Researcher: The surface this nanobody covers on its target, a putative phosphoglycerate mutase from Pseudomonadota, is a helix face with a neighbouring strand and loops.

The target sequence: MTTPARTFYGLRHGATDWNREGRFQGRTDNPLNEDGLRQAHEAVDMLRGAGISRIVASPLARAARTAEIIAAAISVPLAIDDGIIEFDFGSFEGLPVRDLMIKHGVKSATGLVSILPADGESWDAMTKRSLACVSAWLDRHPGDDLLFVCHDAVMQGMANALCGSYFKNSHGTPFRYVREQAQWRVEQVVTSDRYSPSPPAT

The starting nanobody: QVQLVESGGGLVQPGGSLRLSCAASGFTFSDYFMTWVRQAPGKGPEWIAVIGVLYLQFRTDSTKGRFTISRDNAKNTLYLQMTSLKPEDTALYYCAKYGTRGLRRPYRGPGTQVTVSS

Computed backbone of the complex, before any changes:
């Protein structure tokens, strides 16, 4: 499995109506809702000072639109790459997540990976293509700090493969996949505890 | 029901100009990146340009400086202004929602033929 050469950033797209409704959302091309647009604009503020110099986004509208908002606001190049498109949930697309959890006796969304339908994508295949995509972009642009605007399953697959764990991935909240030698961690990108124009602490 | 309908193609002499249009309906046009693609006889599809909702554009080098992608979100219409046309631009030109290749419900139009010949 390809391992990215250095630290990179990930961002889950802003919310859609299917996110609000708690439905499986993979390849269905739903647009951002009003909360999702607001979250994309808030992500601009959270990324201030992170030094992002290039953005790569999933081709799905919710991710591409989130990335376009950010790229325009911080004036960096934007590219689209199919390698970080969301997981293909197959026959689960559009179904209520909670109903499927109850039906299969699964107590967490993370446990749903074990019951995903064969007519979609395998978790391993999604993870491999996502890491290959990230690695290729980092190798092509060795002087850049890269933000990948994509999806929850993609970001969780990468986190599990690199760090051995999952994390809470809120819409429009940027995360840093930090490489230190051969070890990885995922950490939320934070500014101050609240937005403030105050001078930096000394 | 998603519908994309291209128009404005035709026969034109080398060095000429054409403006292609793509009328969109059945979806919220202003939510999506849009693209123009062409397919010459015996060749695979070649993307030409992509336009974002906020004006960000991506173009292939082969048509750079000659073709301009634009959109009018109020009219749900995508445009391709072509100038300095060459015989190698002869192709079926179609519009699509960007990123629909490989999706469960790809959205593209049937295309409009552009023929550049003396």
């Amino acid at each position: 499995m390809t391992t990215p050469a250095r630290t990179f950033y990930g961002l889950r797209h802003g919310a859609t109506d299917w996110n609000r409704e708690g439905r499986f959302q993979g390849r269905t091309d739903n647009p951002l809702n009003e909360d999702g647009l607001r979250q994309a604009h808030e992500a601009v503020d959270m990324l201030r000072g992170a030094g992002i110099s290039r953005i790569v986004a999933s081709p799905l509208a919710r991710a591409a639109r989130t990335a376009e908002i950010i790229a325009a606001a911080i004036s960096v190049p934007l590219a689209i790459d199919d390698g970080i498109i969301e997981f293909d949930f197959g026959s689960f697309e559009g179904l209520p997540v909670r109903d499927l959890m109850i039906k299969h006796g699964v107590k967490s969304a993370t446990g749903l990976v074990s019951i995903l339908p064969a007519d979609g994508e395998s978790w391993d295949a999604m993870t491999k293509r996502s890491l290959a995509c990230v690695s290729a972009w980092l190798d092509r642009h060795p002087g850049d700090d890269l933000l990948f605007v994509c999806h929850d399953a993609v970001m969780q697959g990468m986190a599990n493969a690199l760090c051995g764990s999952y994390f809470k991935n809120s819409h429009g909240t940027p995360f840093r996949y930090v490489r230190e030698q051969a070890q990885w961690r995922v950490e939320q990108v934070v500014t101050s505890d609240r937005y403030s124009p105050s001078p930096p602490a000394t | 029901q998603v519908q994309l309908v291209e128009s404005g193609g035709g026969l034109v002499q080398p060095g000429g100009s054409l403006r292609l249009s793509c009328a969109a309906s059945g979806f919220t046009f202003s939510d999506y990146f849009m693209t123009w693609v062409r397919q010459a006889p015996g060749k695979g599809p070649e993307w030409i340009a992509v336009i974002g909702v906020l004006y960000l554009q991506f173009r292939t080098d082969s048509t750079k400086g000659r073709f301009t992608i634009s959109r009018d979100n109020a009219k749900n219409t995508l445009y391709l202004q072509m100038t300095s046309l060459k015989p190698e631009d002869t192709a079926l030109y179609y519009c699509a929602k960007y990123g629909t290749r490989g999706l469960r419900r790809p959205y593209r139009g049937p295309g409009t033929q552009v023929t550049v010949s003396s």

How do they meet?

Modeller: Numbering runs sequentially along each chain, without an antibody scheme. In the binder's CDR1, D31 lies against target loop residue P31, while Y32 and F33 cover helix residues A61, A64 and E68. CDR2 makes backbone hydrogen bonds to target E68 and reaches the strand at L78. In CDR3, Y98 meets target I80. All structures and outcomes here are computed estimates, and none has been measured.

Researcher: What does F58V/Y98F do, in CDR2 and CDR3?

Modeller: It is predicted to be helpful and gives the new parent sequence. Binder V58 keeps target L78 and trades A79 for I80, while F98 keeps target I80 and adds P59. Shedding a hydroxyl may suit these nonpolar neighbours, though either edit could be responsible.

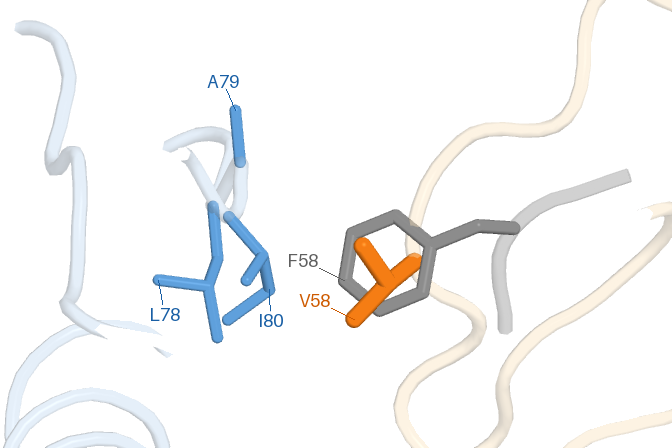
F58V beside target L78, A79 and I80, with the old side chain gray, the new one orange and target residues blue. In every panel, a dashed line is a polar contact in that particular model; some don't hold up in repeat predictions, and the text doesn't count them.

Researcher: And T100Y, in CDR3?

Modeller: It is predicted to stabilize the complex and is carried forward. Threonine only grazes target D29, whereas tyrosine rests against R27, P59, D82 and I85. Its ring probably spans a gap to these loops, with a hydroxyl compatible with their charged residues.

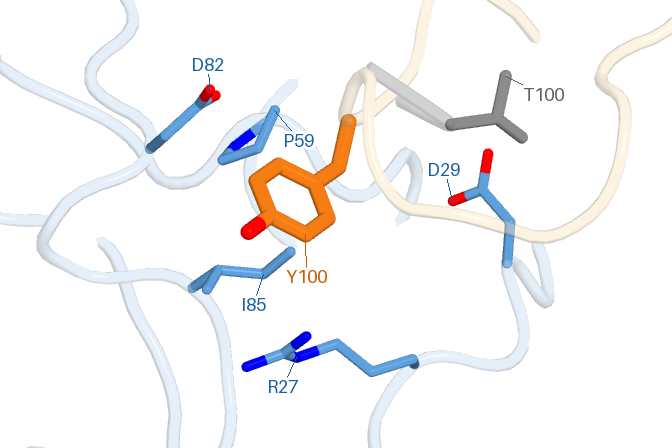
T100Y among target R27, D29, P59, D82 and I85.

Researcher: How does G52K fare in CDR2?

Modeller: It is far inferior by the score. Glycine just brushes target E68, and with lysine there is no reliable pose. A positive charge might seem suited to glutamate, but there may be too little room.

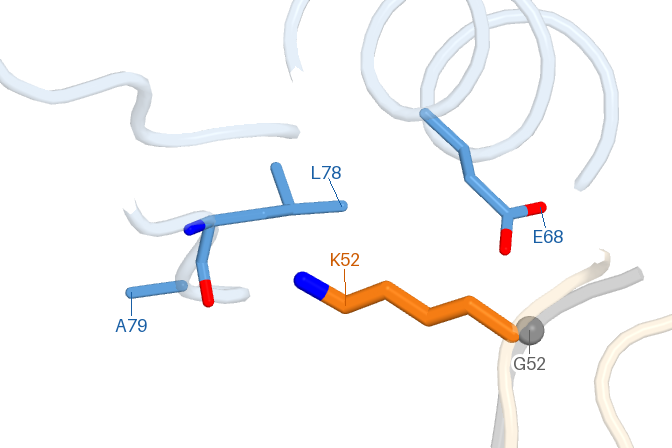
G52K laid onto the parent's pose, near target E68, L78 and A79.

Researcher: What about D31I/F33Y, in CDR1?

Modeller: The pair is predicted to be very damaging. In the parent sequence, binder D31 touches target P31, and F33 sits against target A64, E68 and L78. The variant cannot be placed confidently. An added hydroxyl might crowd that site, but this round cannot separate the edits.

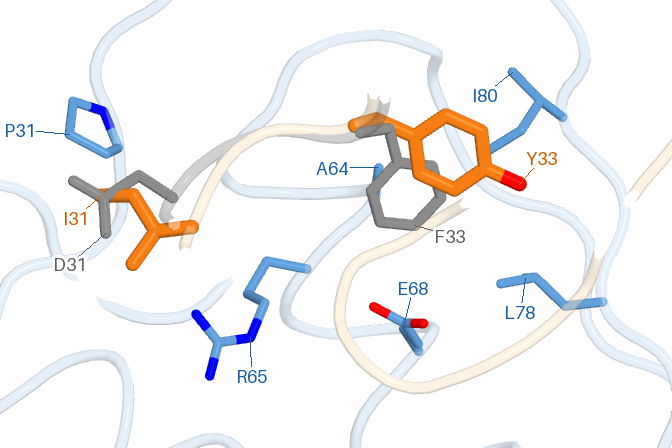
D31I/F33Y laid onto the parent's pose, near target P31, A64, E68 and L78.

Researcher: What comes of L54F/L56I, in CDR2?

Modeller: It is predicted to destabilize the complex greatly. Binder F54 retains leucine's contacts with target E68 and I69 and adds R65. Binder I56 still touches target E68 but loses its backbone hydrogen bond there and its contact with A72. Either the bulkier ring or isoleucine's branch near the backbone could strain the loop.

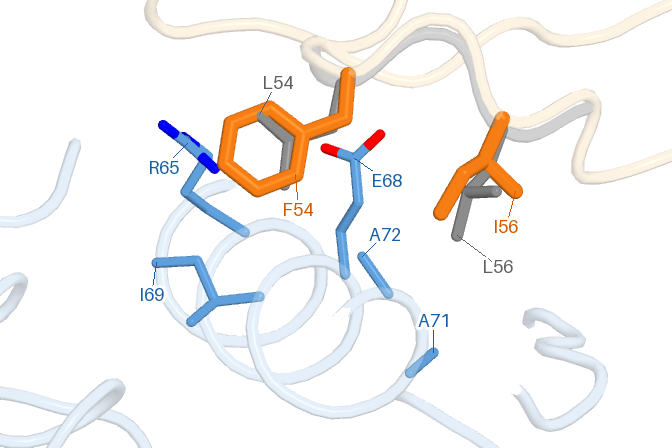
L54F/L56I beside target R65, E68, I69 and A72.

Researcher: Suppose F33Y comes with L103I, in CDR3?

Modeller: By the score, that is far inferior. Binder L103 only skims target R27 in the parent, and the variant has no dependable pose. Both variants carrying F33Y fare badly, which casts suspicion on the hydroxyl without isolating it.

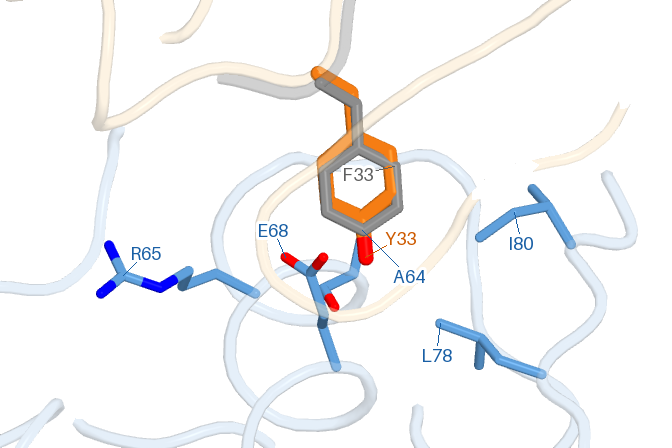
F33Y laid onto the parent's pose, near target A64, E68 and L78.

Researcher: And L54H alone?

Modeller: It is predicted to be very harmful. Leucine lies against target E68 and I69 and makes a backbone hydrogen bond to E68; histidine leaves the placement uncertain. Taken with the phenylalanine variant, this suggests that rings fit here less well than an aliphatic chain.

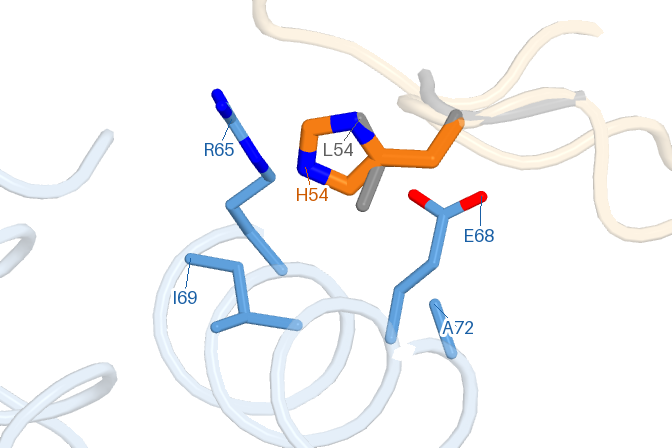
L54H laid onto the parent's pose, near target R65, E68, I69 and A72.

Researcher: What happens with L56Y/Y100L?

Modeller: It is inferior by the score. Binder Y56 keeps its hold on target E68 and exchanges A72 for L78 and I80. Binder Y55 gains target E68, A71 and A72, but binder F33 and V58 lose target L78. Binder L100 reaches only target D29, and giving up tyrosine's broad loop contacts plausibly outweighs the gains.

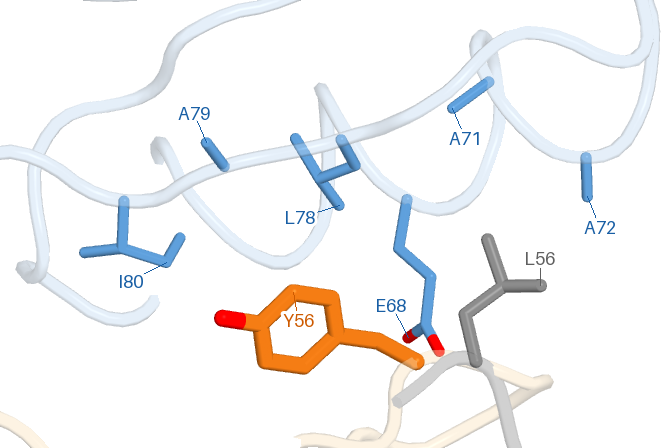
L56Y beside target E68, A72, L78 and I80.

Researcher: How about R101G, in CDR3?

Modeller: This edit is predicted to be harmful. Arginine makes glancing contact with target D82, and glycine makes no lasting contact. Lost charge attraction or a floppier loop could account for it.

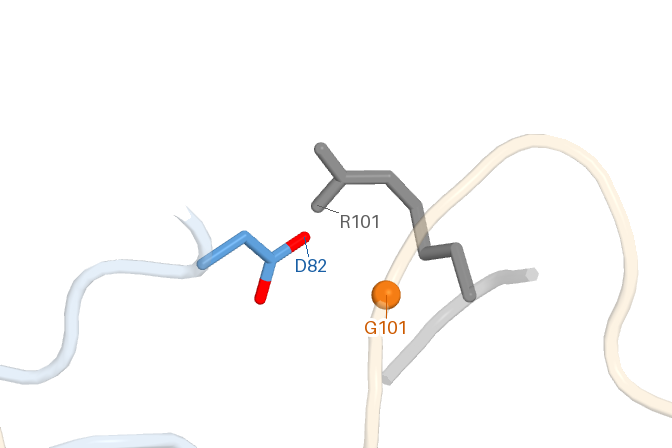
R101G near target D82.

Researcher: What does Y32W/L56I give?

Modeller: It is predicted to be highly damaging. Binder Y32 rests on target P31 and A61, whereas tryptophan only grazes D29 and A61. Binder I56 keeps its contacts and adds target A71 and L78. Elsewhere, binder D31 loses target P31, binder F33 trades target L78 for R65, and binder V58 gains target A79. A poorly seated CDR1 is one possible cause, although L56I cannot be cleared.

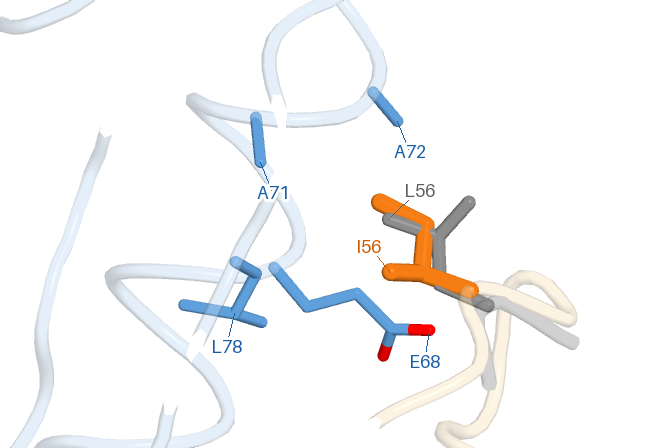
L56I beside target E68, A71, A72 and L78.

Researcher: And G52H/G99I, replacing glycines in CDR2 and CDR3?

Modeller: Together they are predicted to destabilize the complex severely. Binder G52 and G99 lightly touch target E68 and P59, respectively, and no trustworthy pose emerges after the edits. Either position may need glycine's small size or backbone freedom.

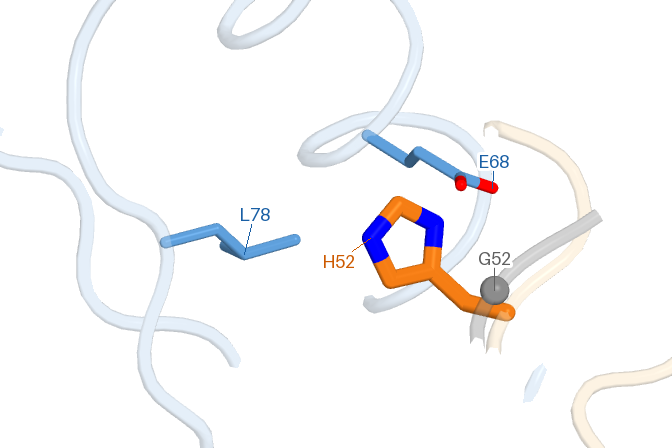
G52H laid onto the parent's pose, near target E68 and L78.

Researcher: What does D31L do by itself?

Modeller: It is predicted to be damaging. Aspartate's contact with target P31 disappears, leucine finds no steady partner, and binder F33 loses target L78. A short polar side chain may suit this edge better than a hydrophobic one.

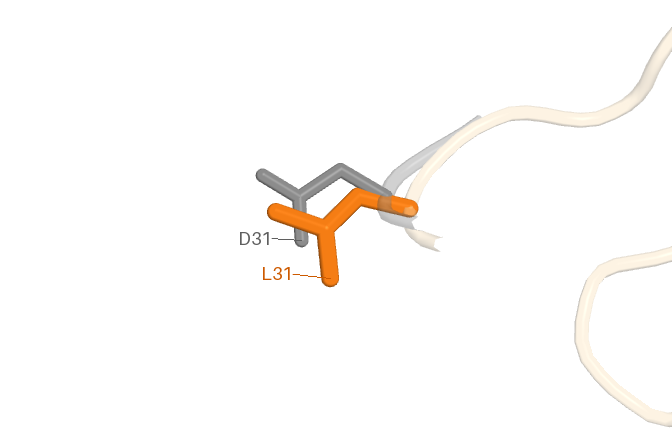
D31L, with the old binder laid onto the new pose and no target residue close enough to draw.

Researcher: How does S30T/Q57I compare, in CDR1 and CDR2?

Modeller: It is superior by the score and becomes the parent sequence. Binder T30 brushes target R65 just as serine does, while I57 lightly touches target L78 and I80, where glutamine has no steady contact. Binder Y55 settles against target E68 and A72. Meanwhile binder F33 loses target L78, binder L54 loses target I69, and binder L56 loses its hydrogen bond to target E68. These mixed changes do not clearly explain the gain.

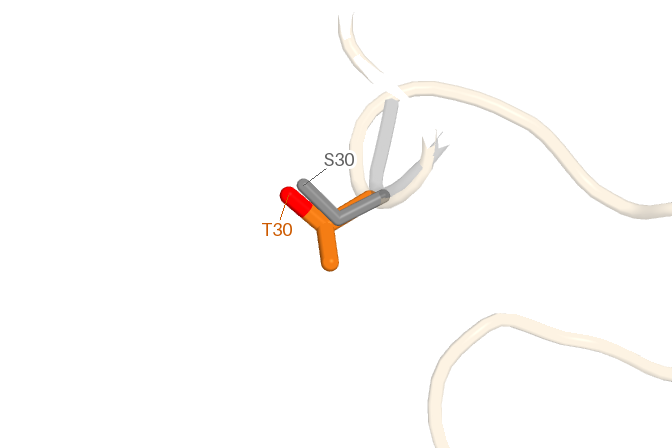
S30T, with no target residue close enough to draw.

Researcher: On that parent, what about G52A/L103V?

Modeller: The pair is predicted to destabilize the complex. Binder A52 presses more fully on target E68, V103 reaches target D29 where leucine has no steady contact, and V58 gains target I80. However, binder Y55 loses its packing and backbone hydrogen bond with target E68, and binder Y32 loses its hydrogen bond to the backbone of target D29. The new contacts may displace better ones.

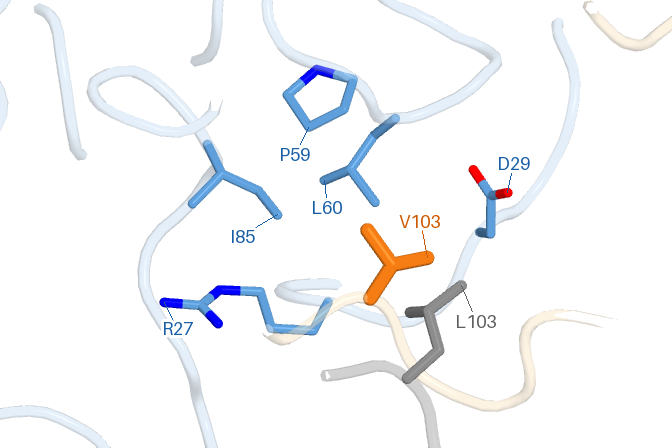
L103V near target R27, D29, P59, L60 and I85.

Researcher: And G52K/Y55K, both in CDR2?

Modeller: That variant is far inferior by the score. It removes the binder ring lying on target E68 and A72, and no convincing pose is found. G52K alone fares badly in an earlier round, so the share due to Y55K is unknown.

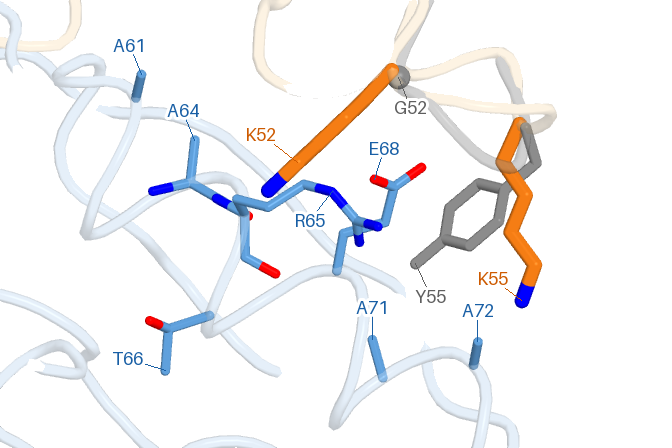
G52K/Y55K laid onto the parent's pose, near target R65, E68, A71 and A72.

Researcher: What is the effect of T30E/Y32W, in CDR1?

Modeller: It is predicted to be very harmful. Binder E30 loses threonine's light touch on target R65, and W32 keeps target P31 and A61 but lacks tyrosine's hydrogen bond to D29. The pose shifts: binder D31 and Y55 lose their packing, while binder L56 gains target E68 and binder V58 gains target L78. The larger ring may be responsible, though it never appears alone.

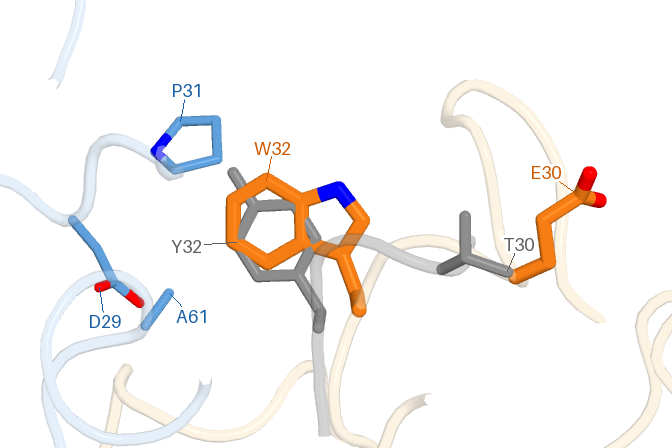
T30E/Y32W near target D29, P31 and A61.

Researcher: Which design ranks highest overall?

Modeller: The one carrying S30T/Q57I/F58V/Y98F/T100Y. It is far superior to the start by the score, and its interface is predicted with confidence.

Its sequence: QVQLVESGGGLVQPGGSLRLSCAASGFTFTDYFMTWVRQAPGKGPEWIAVIGVLYLIVRTDSTKGRFTISRDNAKNTLYLQMTSLKPEDTALYYCAKFGYRGLRRPYRGPGTQVTVSS

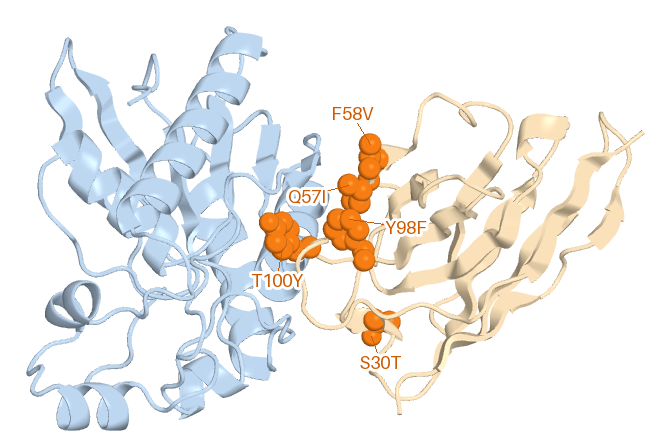
The whole final complex, with the target pale blue, the binder pale orange and side chains that differ from the start as orange spheres.

Researcher: What does this target want from a binder?

Modeller: The predictions favor aromatic side chains around a CDR2 whose backbone, at V53, L54 and Y55, hydrogen bonds to target E68. In CDR1, they favor tyrosine at 32 for target D29, P31 and A61, phenylalanine at 33 against the helix, and aspartate over a hydrophobic residue at 31. In CDR3, nonpolar F98 covers target P59 and I80, and Y100, the one gain traced to a single edit, spans the target's loops.

They also favor keeping glycine at binder 52, leucine at 54 and arginine at 101, and avoiding bulk at 52 or a ring at 54. Tryptophan at 32, tyrosine at 33 and isoleucine at 56 look best avoided too, though that evidence comes only from paired edits.